# A nanobody against a Desulfovibrionaceae anti-sigma factor antagonist

The target was an anti-sigma factor antagonist from Desulfovibrionaceae, possibly a single domain of the full protein.

Target sequence: MELIVTTTGPVTVLKIDGRLDSGSSKELEDKVMGVVTGGATKVVMDFGGVDYINSSGLRVLLMAFQHLKRGGGMLHLCDIKDYMREVFEISGYNELFPIFPDQAQAVAGFKG

Starting nanobody: EVQLVESGGGLVQAGDSLRLSCTASGRTLNRKFVAWFRQAPGKEREFVSVILPKFGITDYADSVRGRFSISADSAKNTVYLQMNSLKPEDTAVYYCAVLTGFLFLPLLLEELGTHWGQGTQVTVSS

Backbone model:
């Protein structure tokens, strides 16, 4: 799993490339918690490079959401492939996280 | 409405195996998170394992990881829990549940609109 962290204004963008399994999900968890504890409140996760997610990966997203919400922040998701979209819909995540087609729209979504 | 029937419980010796079954009527389980929970006398109901059958997505409580295996047969609308290397600590009533989402984890388990079966007793003697 490759993880690229960038900043666009007040927004932190995490681009994920590869599979989210038990091992790589721990790596993602550590990075996200580092970003959130470092003060980030507006976070975008880009799933364009993600072909697989297991329950460990789904749990990380939930933990990130809970931490950001406690800090008055928000987690936006983007670029989710069709297969992954169905998993998110069944998980109820489409009702929990704002989901956008791409990074630009996910970043713009914080202007509300 | 979904109806869940658990079966396969019984009295066994430590080290033995059992396979629990959870069969649904009224709705297919293929696109649902289906979980096993257990409740020992005097304890709170605890998560054991979960599966999303269509995608083969699974998870296990740490106390059973490596000993228990969850699987599904979508043609029979049935989820199985294979329990190996059973210990007296595994003694409990085991419940099958259909979850309305992935928020079954310890933080938010009771807030889900969950459909439960009636339970099946597993007793492991030393």
């Amino acid at each position: 799993m490759e993880l690229i962290v960038t900043t666009t204004g007040p927004v932190t963008v995490l681009k994920i490339d590869g599979r989210l399994d038990s091992g790589s999900s721990k790596e993602l968890e550590d990075k996200v918690m580092g970003v959130v504890t470092g003060g980030a409140t507006k976070v975008v996760m880009d799933f364009g490079g993600v072909d697989y997610i297991n329950s460990s990966g789904l749990r990380v997203l939930l933990m990130a959401f809970q931490h950001l919400k406690r800090g008055g922040g928000m987690l936006h998701l983007c670029d989710i492939k069709d297969y992954m979209r169905e998993v998110f819909e069944i998980s109820g995540y489409n009702e929990l996280f704002p989901i956008f087609p791409d990074q630009a729209q996910a970043v713009a979504g914080f202007k509300g | 409405e979904v109806q869940l029937v658990e079966s396969g419980g019984g009295l066994v010796q430590a080290g033995d195996s059992l396979r629990l079954s959870c069969t649904a009527s009224g709705r297919t389980l293929n696109r649902k998170f289906v979980a096993w929970f257990r409740q020992a006398p005097g304890k709170e109901r605890e998560f054991v394992s979960v599966i999303l059958p269509k995608f083969g997505i699974t998870d296990y409580a740490d106390s059973v990881r490596g000993r228990f295996s969850i699987s599904a047969d979508s043609a029979k609308n049935t989820v199985y829990l294979q329990m190996n290397s059973l210990k007296p600590e595994d003694t409990a009533v085991y419940y099958c549940a259909v979850l309305t989402g992935f928020l079954f984890l310890p933080l938010l388990l009771e807030e889900l609109g969950t459909h439960w079966g009636q339970g099946t007793q597993v007793t492991v003697s030393s």

The site was a largely helical surface, with the target's nonpolar L58, V87 and I90 among polar S55 and S91 and charged R59 and E86. The starting nanobody engaged it with all three complementarity-determining regions (CDRs). Residues are numbered sequentially along each chain, without an antibody numbering scheme.

All structures and effects were computed by comparing predicted complexes, and none was measured. Each candidate carried several nanobody substitutions and was compared with the working design, the best found up to then.

## D59S, F102G and L103V

The calculation disfavored D59S, F102G and L103V together. No reliable binding pose emerged. Binder D59 in CDR2 had formed a salt bridge with target R59, and F102 in CDR3 had lain against target S55, L58, R59 and S91. Removing both the charge and the ring plausibly cost that support.

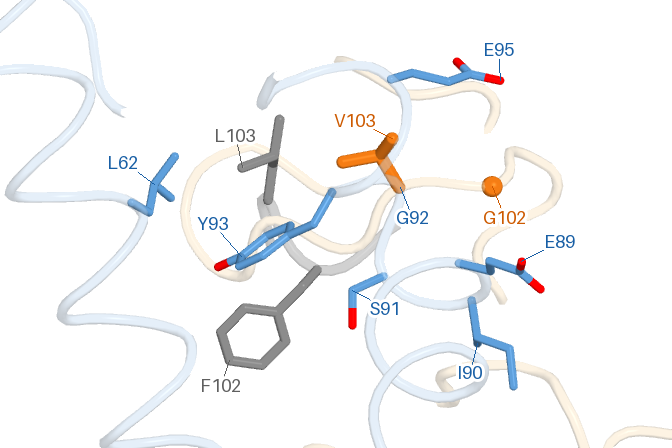
F102G and L103V overlaid on the earlier pose near target S91 and Y93, with old side chains gray, new ones orange and target residues blue. Only one of the repeated predictions is pictured each time, with dashes for its possible hydrogen bonds; the text counts only contacts that most of the models share.

## F33N, T58A and G101R

With F33N, T58A and G101R, the predicted effect was positive, and this became the working design. The pose shifted. In CDR1, N33 traded ring packing for a hydrogen bond to the target's I90 backbone, while R101 in CDR3 formed a salt bridge with target E95. A58 kept its predecessor's backbone hydrogen bond to target S55. The polar gains may have outweighed the new proximity of binder R65 to like-charged target R59.

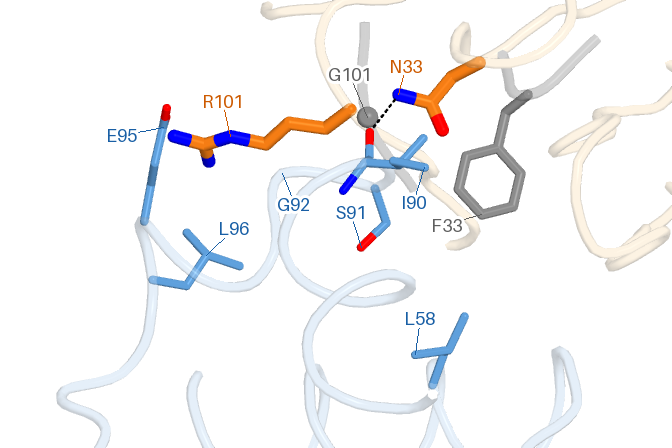
F33N and G101R with target I90, S91 and E95.

## F55Y, F102Y and L107F

The combination of F55Y, F102Y and L107F was predicted to be severely damaging, and its placement was uncertain. Binder F55 in CDR2 had rested on target Y83, E86, V87 and I90, and F102 on target L58 and S91. Hydroxyls may have been costly to bury there. L107 had only grazed target Q66.

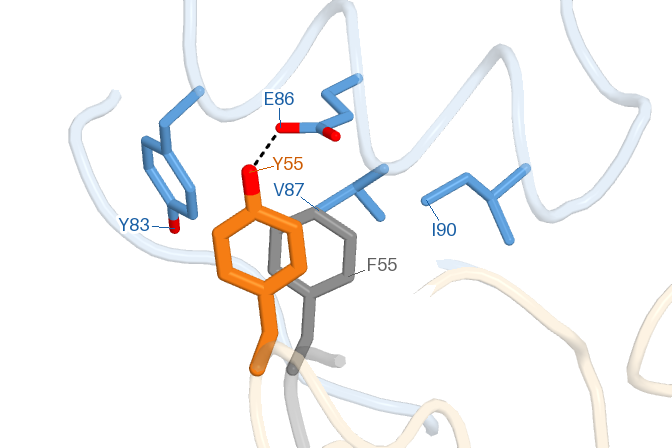
F55Y with target Y83, E86, V87 and I90.

## N33Q, R101G and F102P

The candidate bearing N33Q, R101G and F102P ranked far higher and became the working design. The longer Q33 hydrogen-bonded to the backbones of target I90 and S91. P102 settled on target G92 and L96, and the backbone pairing with target S91 passed from binder position 102 to L103. Glycine and proline may have reshaped CDR3 enough to repay the lost salt bridge to target E95.

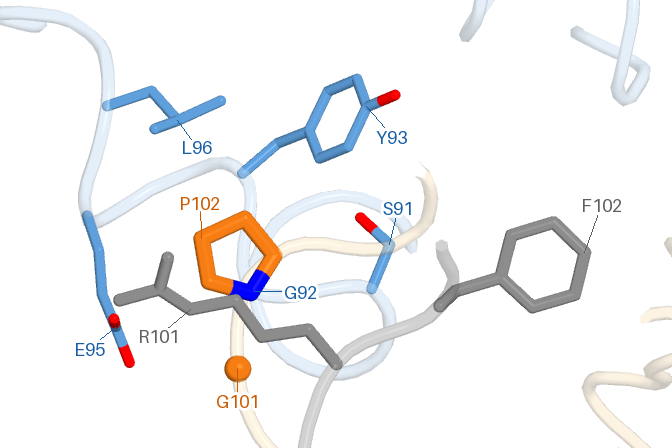
F102P and R101G beside target G92, E95 and L96, with the old binder overlaid on the new pose.

## K32L and Q33Y

K32L with Q33Y was predicted to destabilize the complex. The binder's slight contact from position 32 to target I90 disappeared. Y33 packed against target I90 and S91 and hydrogen-bonded to S91, but lacked glutamine's bond to the I90 backbone. The pose moved and binder F55 left target I90, suggesting that the ring fitted only at its neighbors' expense.

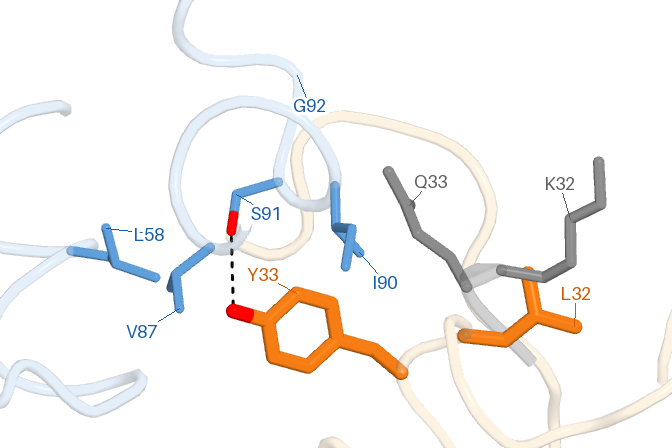
Q33Y and K32L with target I90 and S91.

## F55W and F104L

Pairing F55W with F104L gave a lower rank. W55 covered the same target residues as phenylalanine. In CDR3, however, F104 had lain across target S55 and R59, whereas L104 merely brushed target L62. The lost aromatic surface was the more visible explanation.

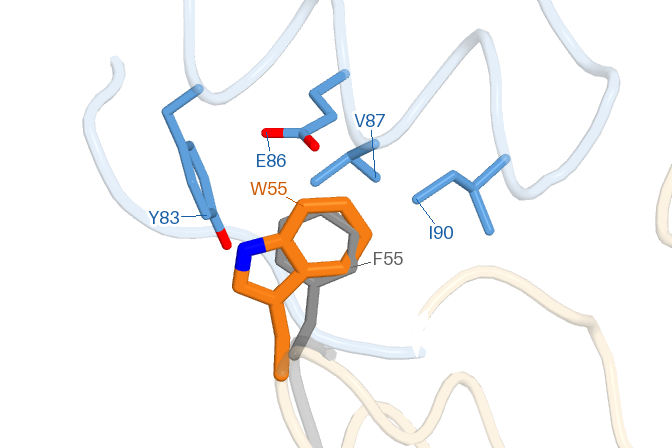
F55W against target Y83, E86, V87 and I90.

## L52I, F55Y and L103S

The calculation strongly disfavored L52I, F55Y and L103S. Y55 added a hydrogen bond to target E86, but I52 in CDR2 kept only target I90 of leucine's partners, I90 and S91. S103 lost the backbone hydrogen bonds to target S91 and Y93, and binder Q33 also released S91. These losses around one serine probably outweighed the new bond.

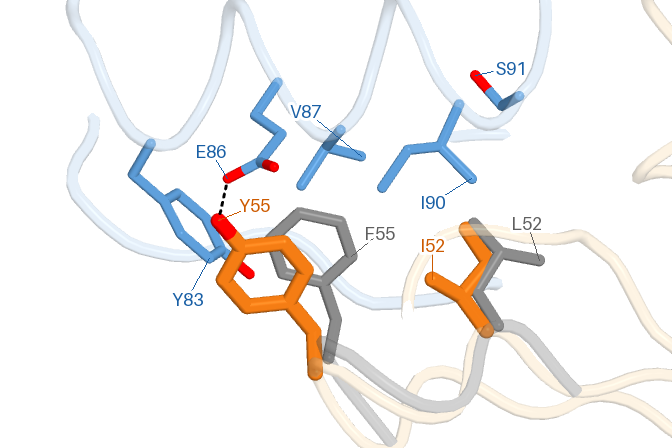
F55Y and L52I with target E86, I90 and S91.

## R31L, A58L and L103I

For R31L, A58L and L103I, the predicted effect was negative. Leucine at CDR1 position 31 could not replace arginine's salt bridge to target E86. Binder position 58 kept its backbone bond to target S55, but I103 lost those to target S91 and Y93. Either polar loss could have contributed.

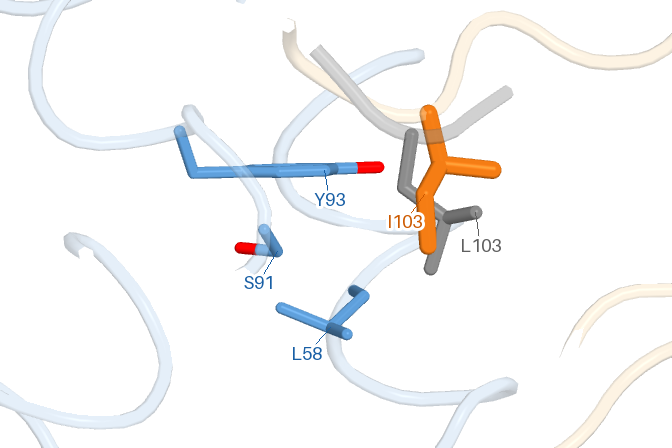
L103I with target L58, S91 and Y93.

## Q33N, L99V and P102F

Introducing Q33N, L99V and P102F lowered the rank sharply. N33 reached the backbone of target I90 but not S91, and position 99 made no lasting contact either way. F102 reclaimed the backbone pairing with target S91, while binder L103 lost its bonds to S91 and Y93. This return to the earlier arrangement suggested that the CDR3 register mattered.

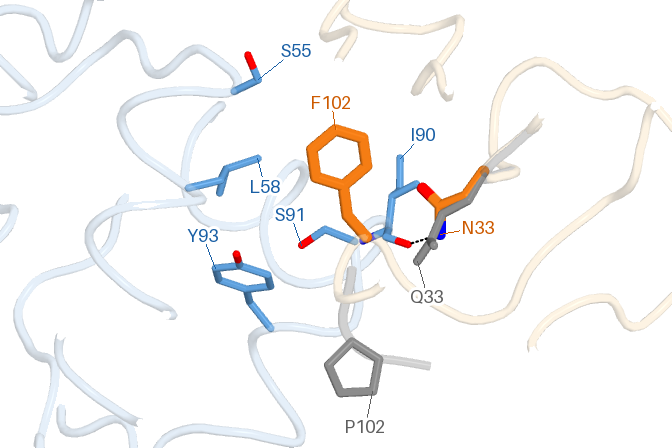
P102F and Q33N near target L58, I90 and S91, with the old binder overlaid on the new pose.

## I57V, F104G and L105Y

I57V, F104G and L105Y were predicted to be highly damaging, leaving no dependable pose. Binder I57 in CDR2 had contacted target S55, L58 and V87, F104 had covered target S55 and R59, and L105 had met target L62. Shrinking two of these side chains and enlarging the third probably spoiled the fit.

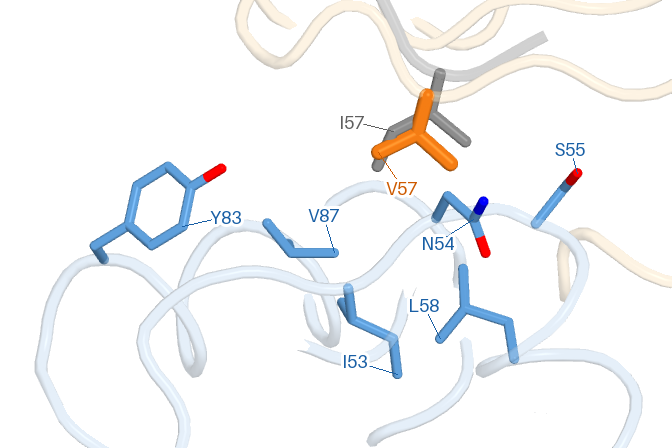
I57V with target S55, L58 and V87.

## R31Y, L52Q and G101D

The candidate with R31Y, L52Q and G101D ranked far lower and could not be placed with confidence. It gave up the charge that paired with target E86 and put a polar amide where leucine had met target I90. Aspartate at binder position 101 may also have been repelled by target E95.

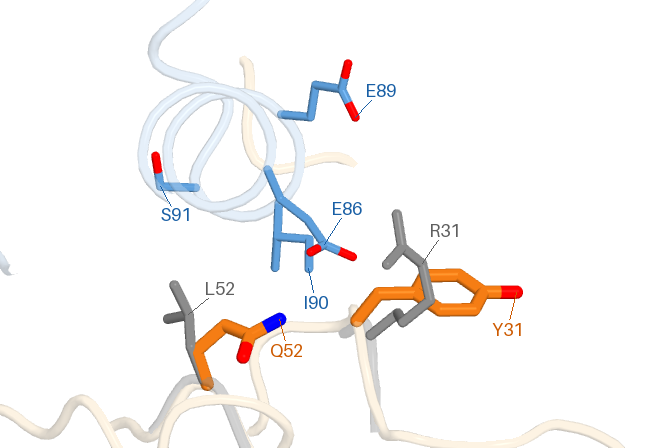
R31Y and L52Q overlaid on the earlier pose near target E86 and I90.

## G56D and I57M

G56D and I57M were predicted to stabilize the complex and entered the working design. D56 in CDR2 made no lasting target contact. The flexible M57 kept target S55 and L58 and exchanged V87 for N54. Binder D59 gained a hydrogen bond to target S55 and binder K54 packed on target I90, although R31 lost packing on target E86. CDR2 may have seated better overall.

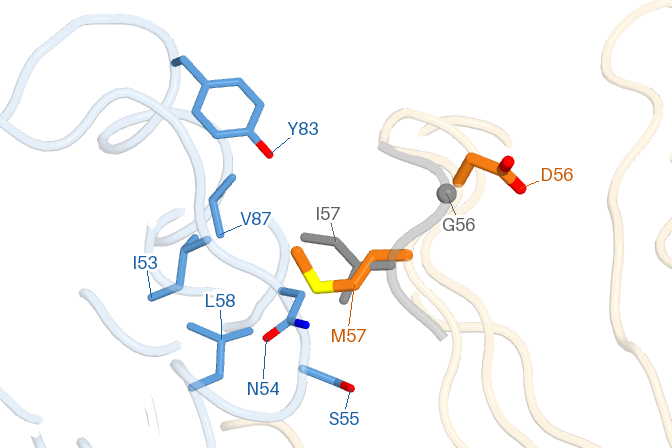
I57M and G56D with target N54, S55, L58 and V87.

## L29I, D56G and P102F

The predicted effect of L29I, D56G and P102F was strongly negative. Binder positions 29 and 56 stayed clear of the target. F102 kept target G92 and L96 but exchanged Y93 for E95, and binder D59 lost its hydrogen bond to target S55. These modest changes did not fully explain so large a decline.

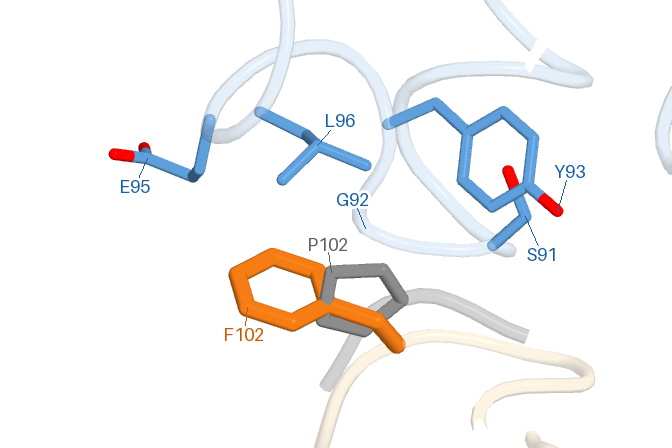
P102F with target G92, Y93, E95 and L96.

## L52E, F55I and P102Q

L52E, F55I and P102Q were heavily disfavored by the calculation, which found no convincing pose. A carboxylate replaced leucine beside target I90, the ring over target Y83 and V87 was removed, and the proline against target G92, Y93 and L96 became polar and flexible. Each could have weakened nonpolar packing.

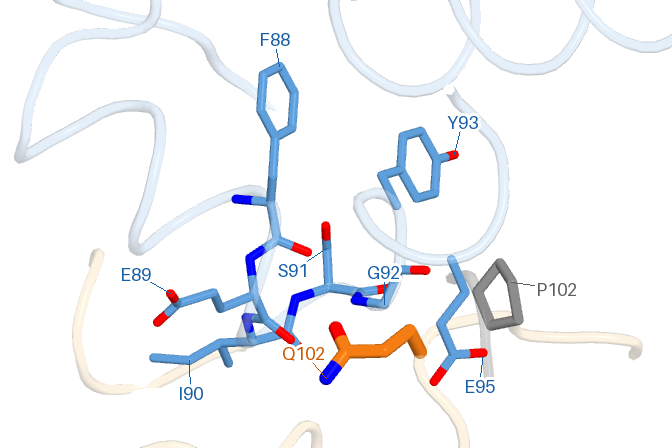
P102Q overlaid on the earlier pose near target G92 and Y93.

## Q33W, L103S and L105R

Combining Q33W, L103S and L105R was predicted to destabilize the complex greatly. W33 reached target L58 and hydrogen-bonded to S91, but the pose shifted, taking binder K54 and F55 off target I90. Neither S103 nor R105 held a steady contact, so CDR3 lost its bonds to target S91 and Y93 and its packing on L62.

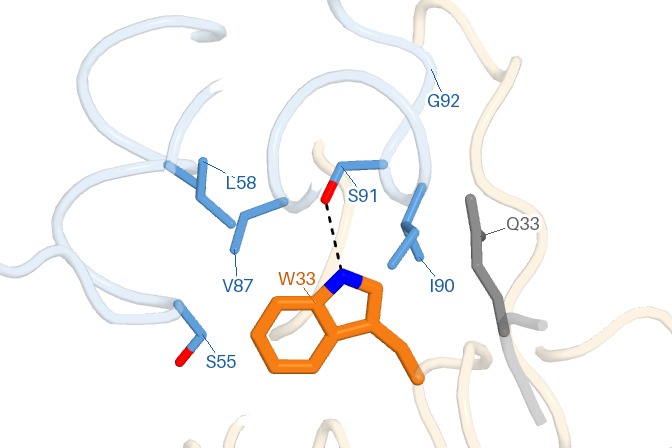
Q33W with target L58, I90 and S91.

## D59Y, L103F and L105Y

With D59Y, L103F and L105Y, the candidate ranked much lower. F103 preserved the backbone bonds to target S91 and Y93. Y59, however, lost aspartate's hydrogen bond to target S55 and salt bridge to target R59, and Y105 left target L62. Those losses were the likelier causes.

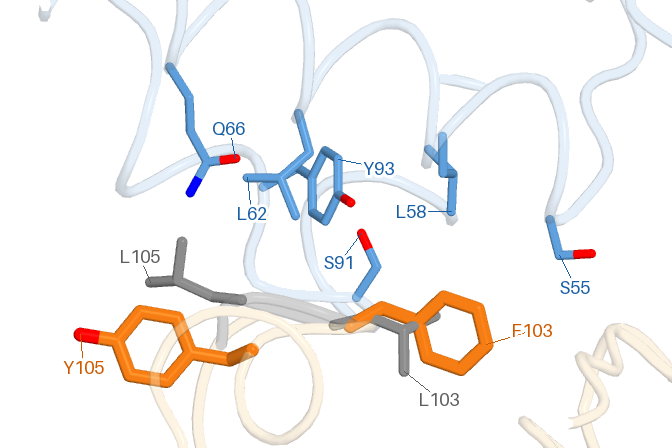
L103F and L105Y with target L62, S91 and Y93.

## P102I, L103V and G113A

The calculation disfavored P102I, L103V and G113A. I102 retained proline's partners, V103 kept the backbone bonds, and A113 in CDR3 stayed off the target. Elsewhere, binder D59 lost its hydrogen bond to target S55, and F104 lost target R59 while gaining L58, hinting at an indirect cost.

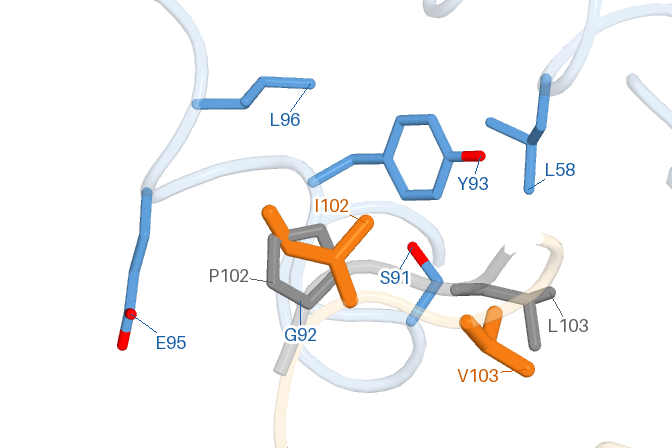
P102I and L103V with target S91, G92, Y93 and L96.

## P102Q, F104D and L105F

P102Q, F104D and L105F were predicted to be very damaging. Q102 lost target G92, and binder Q33 released the target's S91 backbone. D104 lay against nonpolar target L62, forming no salt bridge with R59, while F105 moved to target S55. An uncompensated charge on a hydrophobic surface was a plausible penalty.

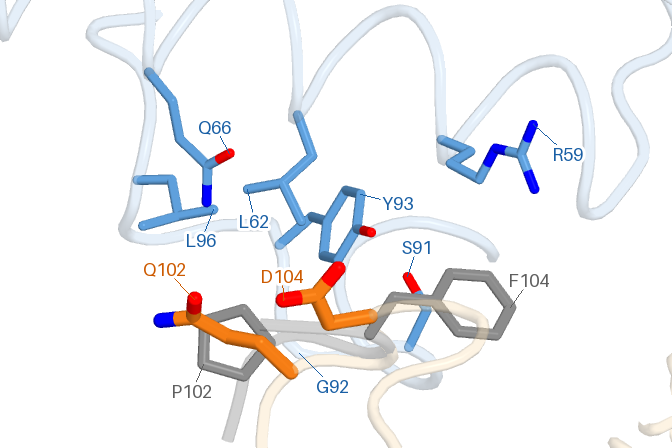
P102Q and F104D with target R59, L62, G92 and L96.

## What the target asks of a binder

The best design overall emerged from the G56D and I57M candidate. It carried F33Q, G56D, I57M, T58A and F102P relative to the start and ranked far higher, with a confidently predicted interface.

Final nanobody: EVQLVESGGGLVQAGDSLRLSCTASGRTLNRKQVAWFRQAPGKEREFVSVILPKFDMADYADSVRGRFSISADSAKNTVYLQMNSLKPEDTAVYYCAVLTGPLFLPLLLEELGTHWGQGTQVTVSS

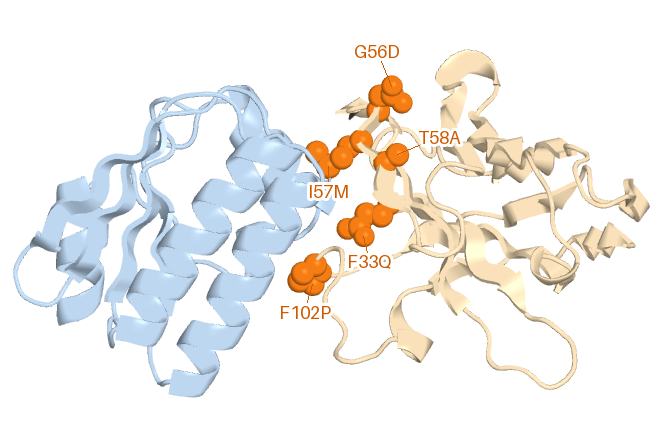
The final complex, with the target pale blue, the binder pale orange and side chains that differ from the start as orange spheres.

No substitution was tested alone, so individual preferences remain inferences. The predictions favored charge complementarity, with binder R31 and K54 facing target E86 and binder D59 facing target R59 and S55. They favored nonpolar packing from binder L52 and F55 around target I90, M57 on target L58, F104 on target S55 and R59, and L105 on target L62.

Around target S91, the favored arrangement combined a glutamine at binder position 33, bonding to the target backbone, with G101 and P102 leading into a nonpolar residue at 103, preferably leucine, whose backbone bonded to target S91 and Y93. The predictions argued against large rings at binder position 33, polar residues at 52 or 103, replacing P102 or F104, and removing the charge at 31 or 59.